The target was a VapC family toxin of a type II toxin-antitoxin system from a Chloroflexota bacterium, possibly one domain of the full protein. The binder was a 116-residue nanobody, numbered sequentially along its chain, as was the target.

Target: MKRVVLDATGLISWFGPGGGRNRLRTEYEQGLLTVVAHRQLTESVLATLAASGTWERDRLIRVASELDRLDFELHEPPIAEVAGWIARGLTADQARSAALASSMDLSLVTADPDVLSQAGTVAGSS

Starting nanobody: QVQLVESGGGLVRTGGSLRLSCAASGSIRGFRFFKWYRQAPGLQREWIATIFFPDLVFYASSVEGRFTGSRENEETVYLYLNNLEPEDTAVYYCEVVDYNTGESYWGQGTQVTVSS

A model of the two together, with the target as the first chain:
């Protein structure tokens, strides 16, 4: 079973127009891969989406319900690895995802330019 | 320091179309997304669209289907306003937001006026 780390920017794309055609999401829903994430990922995504606009309450509740149904493999990254990525210029949230990818020897799917620039050895675009 | 300049506003007749532009200058770094708002006289500023990626745009229900957002590059986004009505008359504003820090920058706005 293929395993990848997904960060907040990678997951956000699942909820926009065309999100049902997202290749990683499709593979995940078909059981062809496992998504690995830090424990705060879904809360970070919801906060980002809520801040991105003035959403109708029903729409935001539906997104929250979809996030609650995700069956991601959740881990806490090693603190020393997180600190190393922060020292390279990543935020704490970015560093958690990068640290998971590096410590578990997994690919990181991201759309964040800072992550792509600073963690290019483990990161790729979605 | 990020500076935003909106342009493309003007006077159009009902049923007309306009293309608004928002260009960011200065040092833009990290993941950023653009938001479009409008404010009619005497009303609260209304969010209308958010552009994350060239092909990932979220719309307020009030404009979905009539307005189209697009992103040319990291620094420039557009808002296509179609089938305009007098109630679309407003100053249209652009905001760029750093996804990771929440820091944001605003433009000065561009006036759209739709005549009957």
């Amino acid at each position: 079973m293929k395993r990848v780390v997904l960060d907040a920017t990678g997951l956000i794309s699942w909820f926009g127009p065309g999100g049902g055609r997202n290749r990683l999401r499709t593979e995940y829903e078909q059981g062809l891969l496992t998504v690995v994430a830090h424990r705060q990922l879904t809360e970070s995504v919801l906060a980002t989406l809520a801040a991105s606009g003035t959403w109708e309450r029903d729409r935001l509740i539906r997104v929250a319900s979809e996030l609650d149904r995700l069956d991601f493999e959740l881990h806490e990254p090693p603190i020393a690895e997180v600190a190393g990525w922060i020292a390279r210029g990543l935020t704490a949230d970015q560093a958690r995802s990068a640290a998971l990818a590096s410590s578990m020897d997994l690919s990181l799917v991201t759309a964040d330019p800072d992550v792509l620039s600073q963690a290019g050895t483990v990161a790729g675009s979605s | 320091q990020v500076q935003l300049v909106e342009s493309g506003g003007g006077l159009v007749r009902t049923g007309g179309s306009l293309r608004l532009s928002c260009a960011a200058s200065g040092s833009i770094r990290g993941f950023r997304f653009f938001k479009w708002y409008r404010q009619a006289p005497g009303l609260q500023r209304e969010w209308i669209a958010t552009i994350f990626f060239p092909d990932l745009v979220f719309y307020a229900s009030s404009v979905e289907g009539r307005f189209t957002g697009s992103r040319e590059n990291e620094e420039t986004v557009y808002l296509y306003l179609n089938n305009l009505e007098p109630e679309d008359t407003a100053v249209y504003y652009c905001e760029v937001v750093d996804y990771n820090t929440g820091e944001s920058y605003w433009g000065q706005g561009t006036q759209v006026t739709v005549s009957s």

The site spanned two helical stretches of the target, around Ile12 and around Thr48 to Ser52, along with neighbouring loops and an acidic patch at Asp112 and Asp114. All structures and outcomes here were model predictions, with no experimental test. Each step edited the incumbent, the best nanobody so far, and was compared with it.

## Step 1: CDR2 and CDR3

The edits were p.Phe58Asn and p.Tyr99Asn. Phe58 had packed against target Phe15, Gly16, Leu49 and Trp55, and Tyr99 against target Thr48. Under this pair, predicted binding was much worse. No reliable pose emerged. A small polar amide probably suited Phe58's hydrophobic surroundings poorly, though either edit could have contributed.

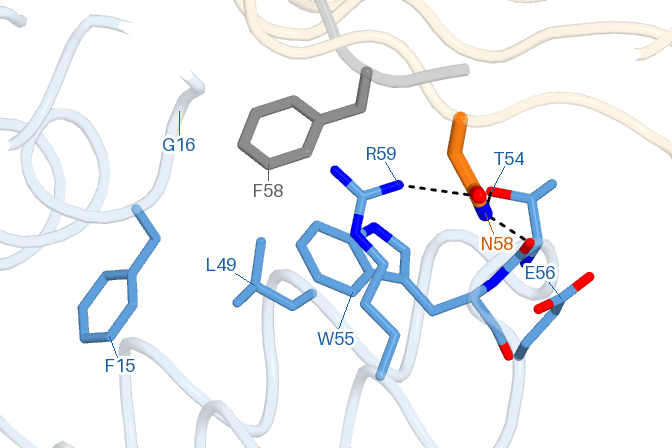
The p.Phe58Asn edit near target Phe15, Leu49 and Trp55, with the old side chain gray, the new one orange and target residues blue. Here and below, any dashes link polar atoms that lie close in one sampled model; the description keeps to bonds found in a majority of the models.

## Step 2: CDR1 and CDR3

Next came p.Arg29Lys and p.Asn100Tyr. Arg29 had formed a salt bridge with target Asp114, and Asn100 had rested on target Thr91. The edits appeared to impair predicted binding. The binder's placement became uncertain. Lysine kept the charge, so altered salt-bridge geometry or tyrosine's bulk may have mattered.

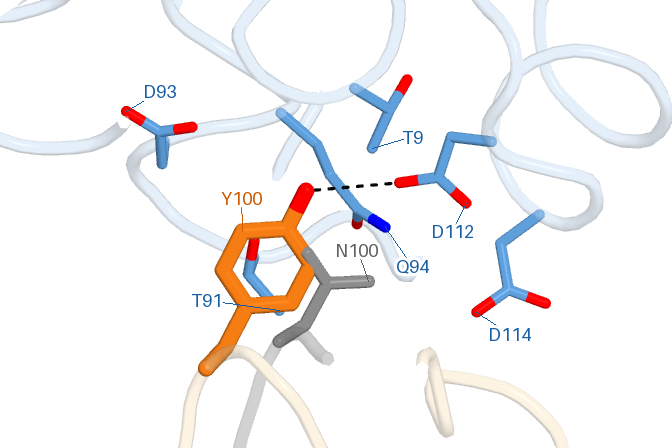
The p.Asn100Tyr edit beside target Thr91, Gln94 and Asp112.

## Step 3: CDR2 and CDR3

This step combined p.Phe52His and p.Tyr99Trp. Phe52 had touched target Ile12, Thr48 and Ser52, and Tyr99 target Thr48. Following these edits, the target was predicted to be bound worse than by the incumbent. The pose changed: His52 hydrogen-bonded to the backbone of target Tyr28 and Glu29, while Trp99 met target Thr34 and Glu73. The more polar histidine may have held the original patch less well.

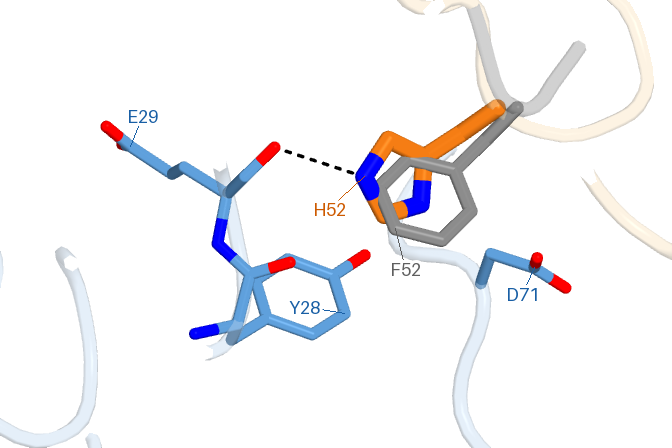
The p.Phe52His edit near target Tyr28, Glu29 and Asp71, with the old binder laid onto the new pose.

## Step 4: CDR2

The edits p.Val57Thr and p.Phe58Tyr each introduced a hydroxyl. Val57 had only grazed target Pro17, while Phe58 lay against target Phe15, Leu49 and Trp55. In short, binding was predicted to be worse. The model settled on no pose. Burying a hydroxyl among those nonpolar side chains could have been costly, although the threonine was not tested separately.

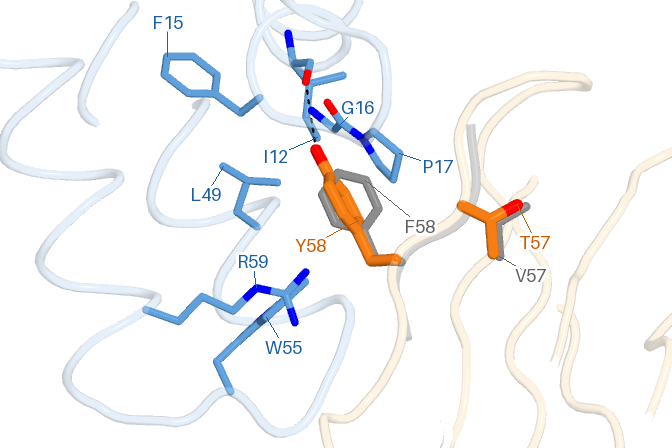
The p.Phe58Tyr and p.Val57Thr edits by target Phe15, Pro17, Leu49 and Trp55.

## Step 5: CDR1 and CDR2

Here p.Lys35Trp accompanied p.Val57Leu. Lys35 had hydrogen-bonded to the backbone of target Ala51 and packed on target Ser52; Val57 was peripheral. Under these edits, modelled binding was much worse. No dependable complex formed. A rigid indole probably could not reproduce lysine's flexible reach to the backbone.

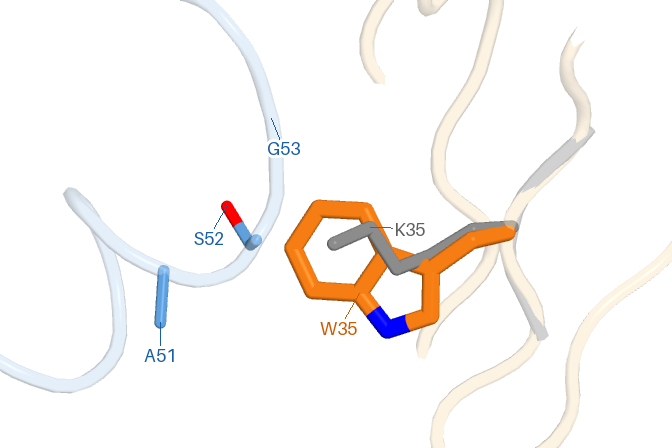
The p.Lys35Trp edit near target Ala51, Ser52 and Gly53, with the variant laid onto the earlier pose.

## Step 6: CDR2

The lone edit was p.Tyr59Trp, at a residue with a backbone hydrogen bond to target Arg59. It appeared to impair predicted binding. That bond survived, binder Phe31 gained a backbone hydrogen bond to target Asp112, and binder Phe53 reached target Ser13. Binder Trp47, however, lost target Trp55. These mixed changes did not clearly explain the decline.

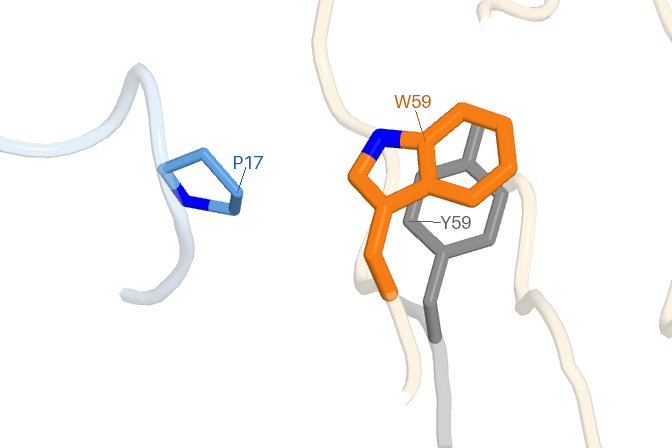
The p.Tyr59Trp edit next to target Pro17.

## Step 7: CDR1 and CDR2

This step joined p.Gly30Leu, p.Phe31Tyr and p.Leu56Asp. Gly30 had made a backbone hydrogen bond to target Asp114, Phe31 had no stable contact, and Leu56 had covered target Ile12, Ser13 and Gly16. Afterwards, the target was expected to be bound far worse than by the incumbent. The pose was unresolved. A charge beside target Ile12, or bulk replacing glycine, could have been responsible.

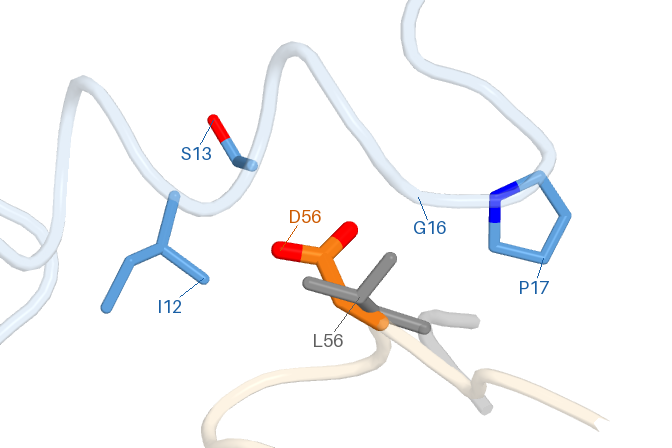
The p.Leu56Asp edit facing target Ile12, Ser13 and Gly16.

## Step 8: CDR2

The single edit p.Leu56Thr replaced the leucine lying on target Ile12, Ser13 and Gly16. The short version: likely better binding, by prediction. Thr56 touched only target Ser13, while binder Phe58 now also reached target Ile12 and binder Phe31 settled against the target. A small, uncharged side chain may have let its neighbours seat better. The edit was carried forward.

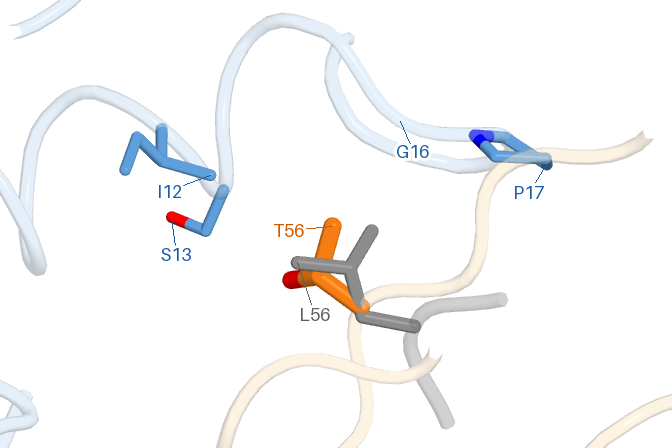
The p.Leu56Thr edit alongside target Ile12, Ser13 and Gly16.

## Step 9: CDR1 and CDR2

The edits were p.Lys35Thr, p.Thr50His and p.Val57Tyr. Lys35 and Thr50 had hydrogen-bonded to the backbone of target Ala51 and Ser52 respectively; Val57 had brushed target Gly16 and Pro17. Under this trio, predicted binding was far worse. No convincing pose remained. Shortening one donor and enlarging the other plausibly disrupted both bonds.

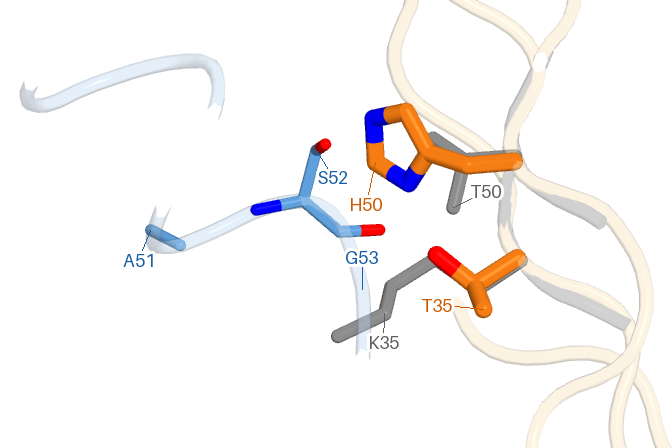
The p.Thr50His and p.Lys35Thr edits near target Ala51 and Ser52, with the variant laid onto the earlier pose.

## Step 10: CDR1 and CDR2

This step paired p.Phe31Leu with p.Phe58Trp. Phe31 had packed on target Thr9, Asp112 and Pro113, and Phe58 on target Ile12, Phe15, Gly16, Leu49 and Trp55. The pair appeared to impair predicted binding severely. Leu31 kept only target Pro113. Trp58 exchanged target Ile12 and Trp55 for Thr54, Arg59 and Val63, and binder Phe52 lost target Thr48. The larger ring may have displaced the interface despite making new contacts.

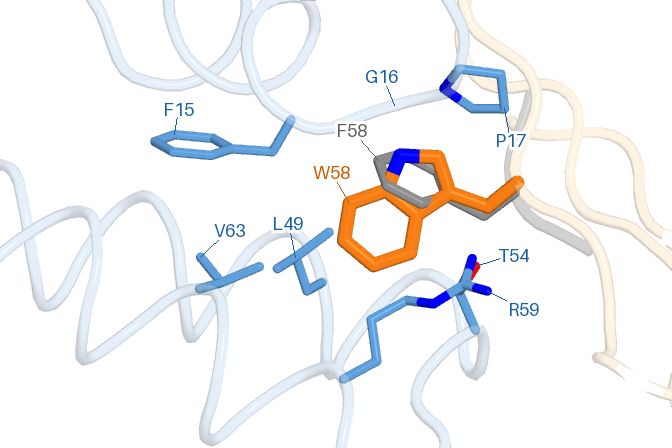
The p.Phe58Trp edit among target Phe15, Leu49, Thr54, Arg59 and Val63.

## Step 11: CDR1 and CDR2

Next were p.Arg29Asp and p.Thr50Tyr. Arg29 by now barely reached target Asp114, while Thr50 packed on target Ser52 and bonded to its backbone. Following the edits, the target was predicted to be bound much worse than by the incumbent. The model could not place the binder reliably. Crowding at target Ser52 and repulsion from target Asp114 were both plausible.

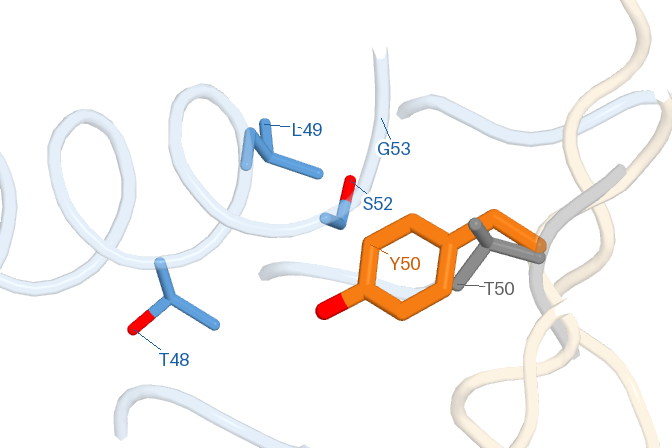
The p.Thr50Tyr edit near target Thr48, Leu49 and Ser52, with the variant laid onto the earlier pose.

## Step 12: CDR1 and CDR2

The edits p.Lys35His and p.Val57Asn changed the donor to target Ala51's backbone and the residue skimming target Gly16 and Pro17. In brief, predicted binding was much worse. No trustworthy pose appeared. Histidine, shorter and mostly neutral, probably substituted poorly for lysine, though a contribution from Asn57 remained possible.

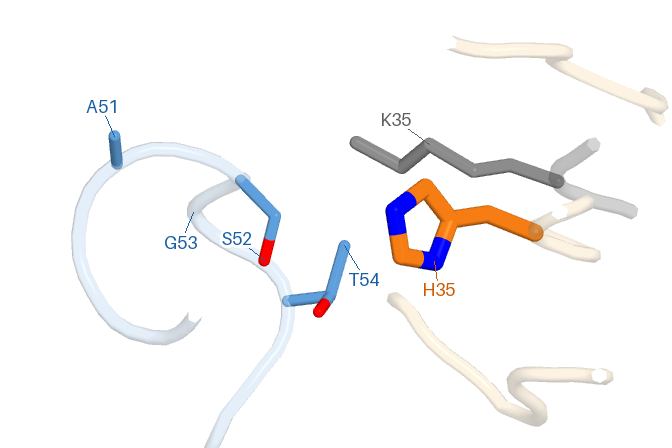
The p.Lys35His edit beside target Ala51, Ser52 and Gly53.

## Step 13: CDR1 and CDR3

Here the edits were p.Gly30Asp and p.Asn100Gly. Gly30's backbone had bonded to target Asp114, and Asn100 had touched target Thr91. Under this pair, computed binding was far worse. The docking became uncertain. Asp30 may have been repelled by the acidic patch, while Gly100 left no side chain for packing.

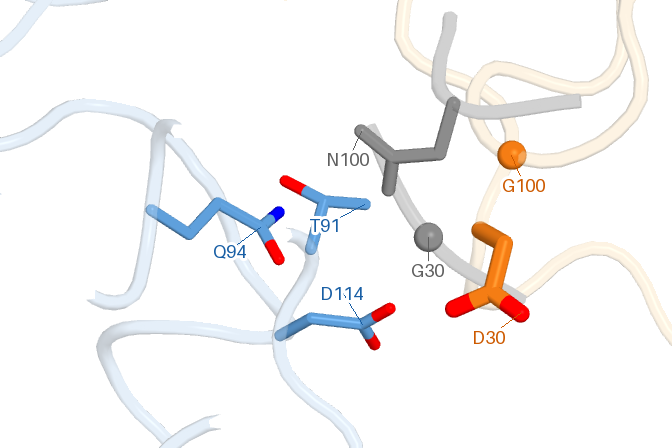
The p.Asn100Gly and p.Gly30Asp edits near target Thr91, Gln94 and Asp114, with the variant laid onto the earlier pose.

## Step 14: CDR1 and CDR2

This step combined p.Phe31Lys and p.Phe52Ala. Phe31 had lain on target Thr9, Asp112 and Pro113, and Phe52 on target Ile12, Thr48, Leu49 and Ser52. The edits appeared to impair predicted binding greatly. No pose was well supported. Losing both rings probably outweighed any attraction between lysine and the target's aspartates.

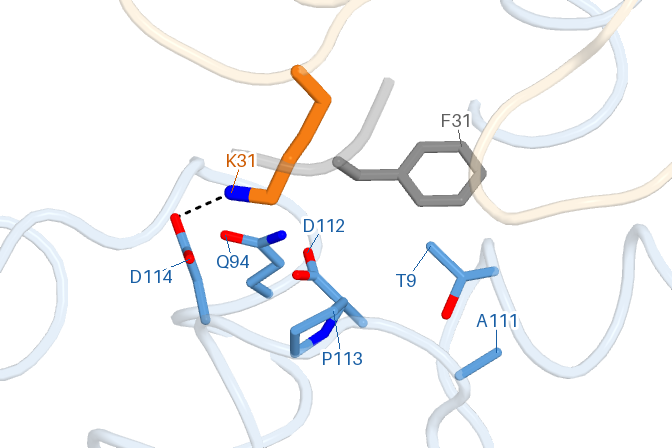
The p.Phe31Lys edit near target Thr9, Asp112, Pro113 and Asp114.

## Step 15: CDR1 and CDR3

The edits were p.Phe31Tyr, p.Lys35Arg and p.Tyr99Ile. Phe31 had packed on target Thr9, Asp112 and Pro113, Lys35 had bonded to target Ala51's backbone, and Tyr99 had packed on and hydrogen-bonded to target Thr48. Following these edits, the target was predicted to be bound better than by the incumbent. Tyr31 retained target Thr9 and Asp112, Arg35 kept the backbone bond, and Ile99 packed on target Thr48 without a hydrogen bond. Arginine's extra donors may have helped, but no edit was isolated. All three were kept, including the tyrosine that had fared poorly with different partners in step 7.

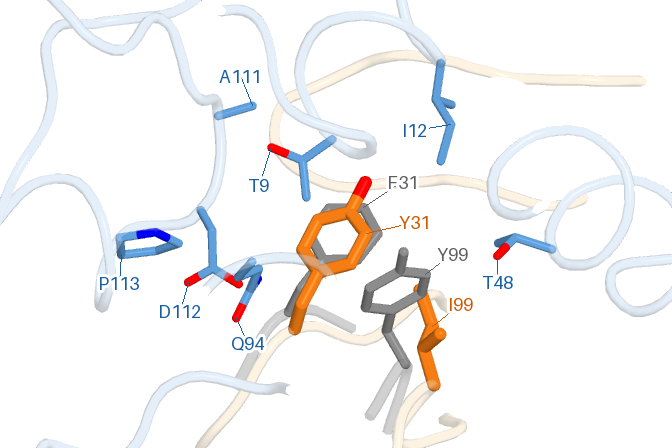
The p.Phe31Tyr and p.Tyr99Ile edits by target Thr9, Thr48 and Asp112.

## Step 16: CDR1 and CDR3

The edits p.Arg32His and p.Asp98Arg changed two residues without persistent target contacts. The short version: binding was predicted to be better. Neither new side chain touched the target steadily, so direct contacts did not explain the gain; an effect on loop shape was conceivable. Both edits were carried forward.

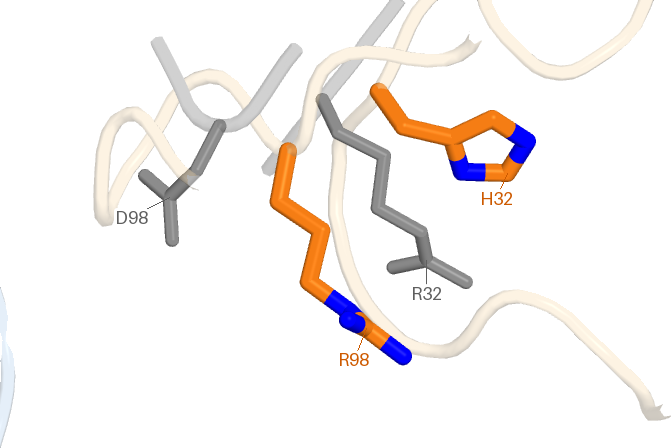
The p.Arg32His and p.Asp98Arg edits, with no target residue close enough to draw.

## Step 17: CDR1 and CDR2

This step paired the reversion p.Arg35Lys with p.Phe52Tyr. Arg35 had been bonding to the backbone of both target Ala51 and Ser52, and Phe52 had packed on target Ile12, Thr48, Leu49 and Ser52. Under these edits, modelled binding was much worse. No reliable pose survived. Since earlier incumbents had tolerated lysine, a buried hydroxyl on Tyr52 was the likelier cause.

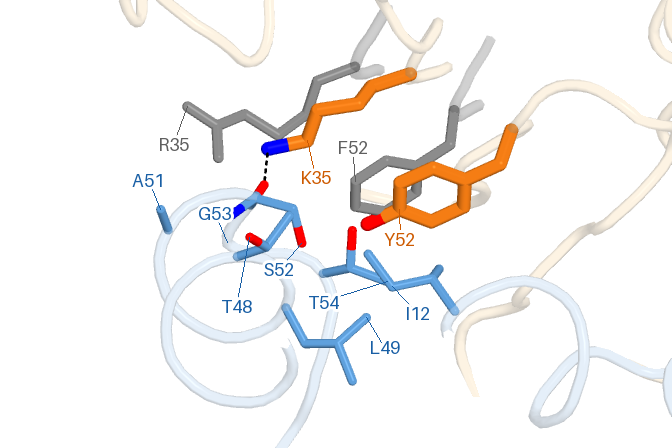
The p.Phe52Tyr and p.Arg35Lys edits near target Ile12, Leu49, Ala51 and Ser52.

## Step 18: CDR1

The edits were p.Tyr31Ser and p.Phe33Lys. Tyr31 had contacted target Thr9, Ile12 and Asp112, and Phe33 target Ser52. They appeared to impair predicted binding sharply. The binder's position was left undetermined, probably because two packing rings had given way to polar side chains.

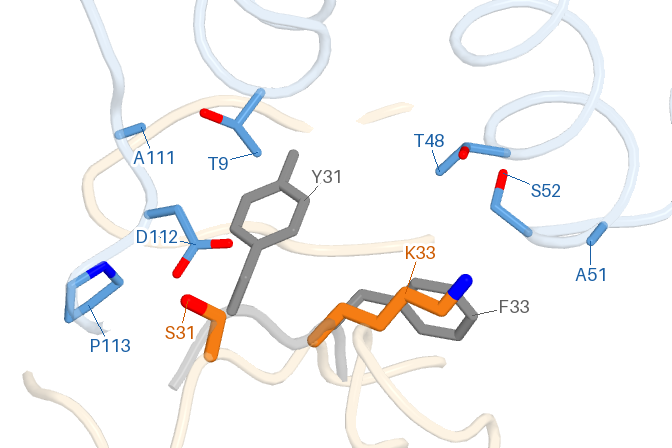
The p.Phe33Lys and p.Tyr31Ser edits near target Thr9, Ser52 and Asp112, with the variant laid onto the earlier pose.

## The final design

The best design came from step 16 and carried p.Phe31Tyr, p.Arg32His, p.Lys35Arg, p.Leu56Thr, p.Asp98Arg and p.Tyr99Ile. It had a confidently modelled interface and was predicted to bind far better than the starting nanobody.

Final nanobody: QVQLVESGGGLVRTGGSLRLSCAASGSIRGYHFFRWYRQAPGLQREWIATIFFPDTVFYASSVEGRFTGSRENEETVYLYLNNLEPEDTAVYYCEVVRINTGESYWGQGTQVTVSS

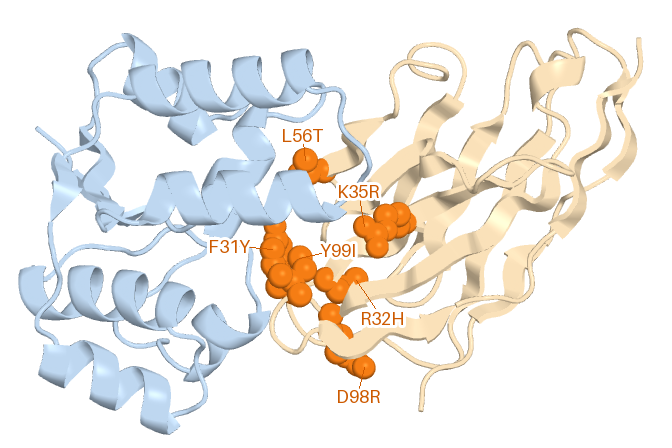
The final complex, with the target pale blue, the binder pale orange and side chains differing from the start as orange spheres.

## What the predictions favored

The predictions favored phenylalanine at binder positions 52 and 58, over the hydrophobic surface around target Ile12 and Leu49, with aromatic support from binder Tyr31 and Phe33. At target Ala51 and Ser52, they favored backbone hydrogen bonds from a long basic side chain at binder position 35 and a compact threonine at 50. A small, neutral threonine at binder position 56 was the only gain traced to a single edit.

Around this core, binder Trp47 packed on target Gly53 and Thr54, and binder Phe53 on target Pro113. Binder Tyr59, Ser61 and Asn100 hydrogen-bonded to target Arg59, Glu56 and Asp112 respectively.

The predictions disfavored tryptophan at binder position 59. With less certainty, because the edits came in groups, they also disfavored polar or larger replacements at binder positions 52 and 58, rings at 35 and 50, loss of the ring at 31, and acidic residues facing target Asp114 or Ile12.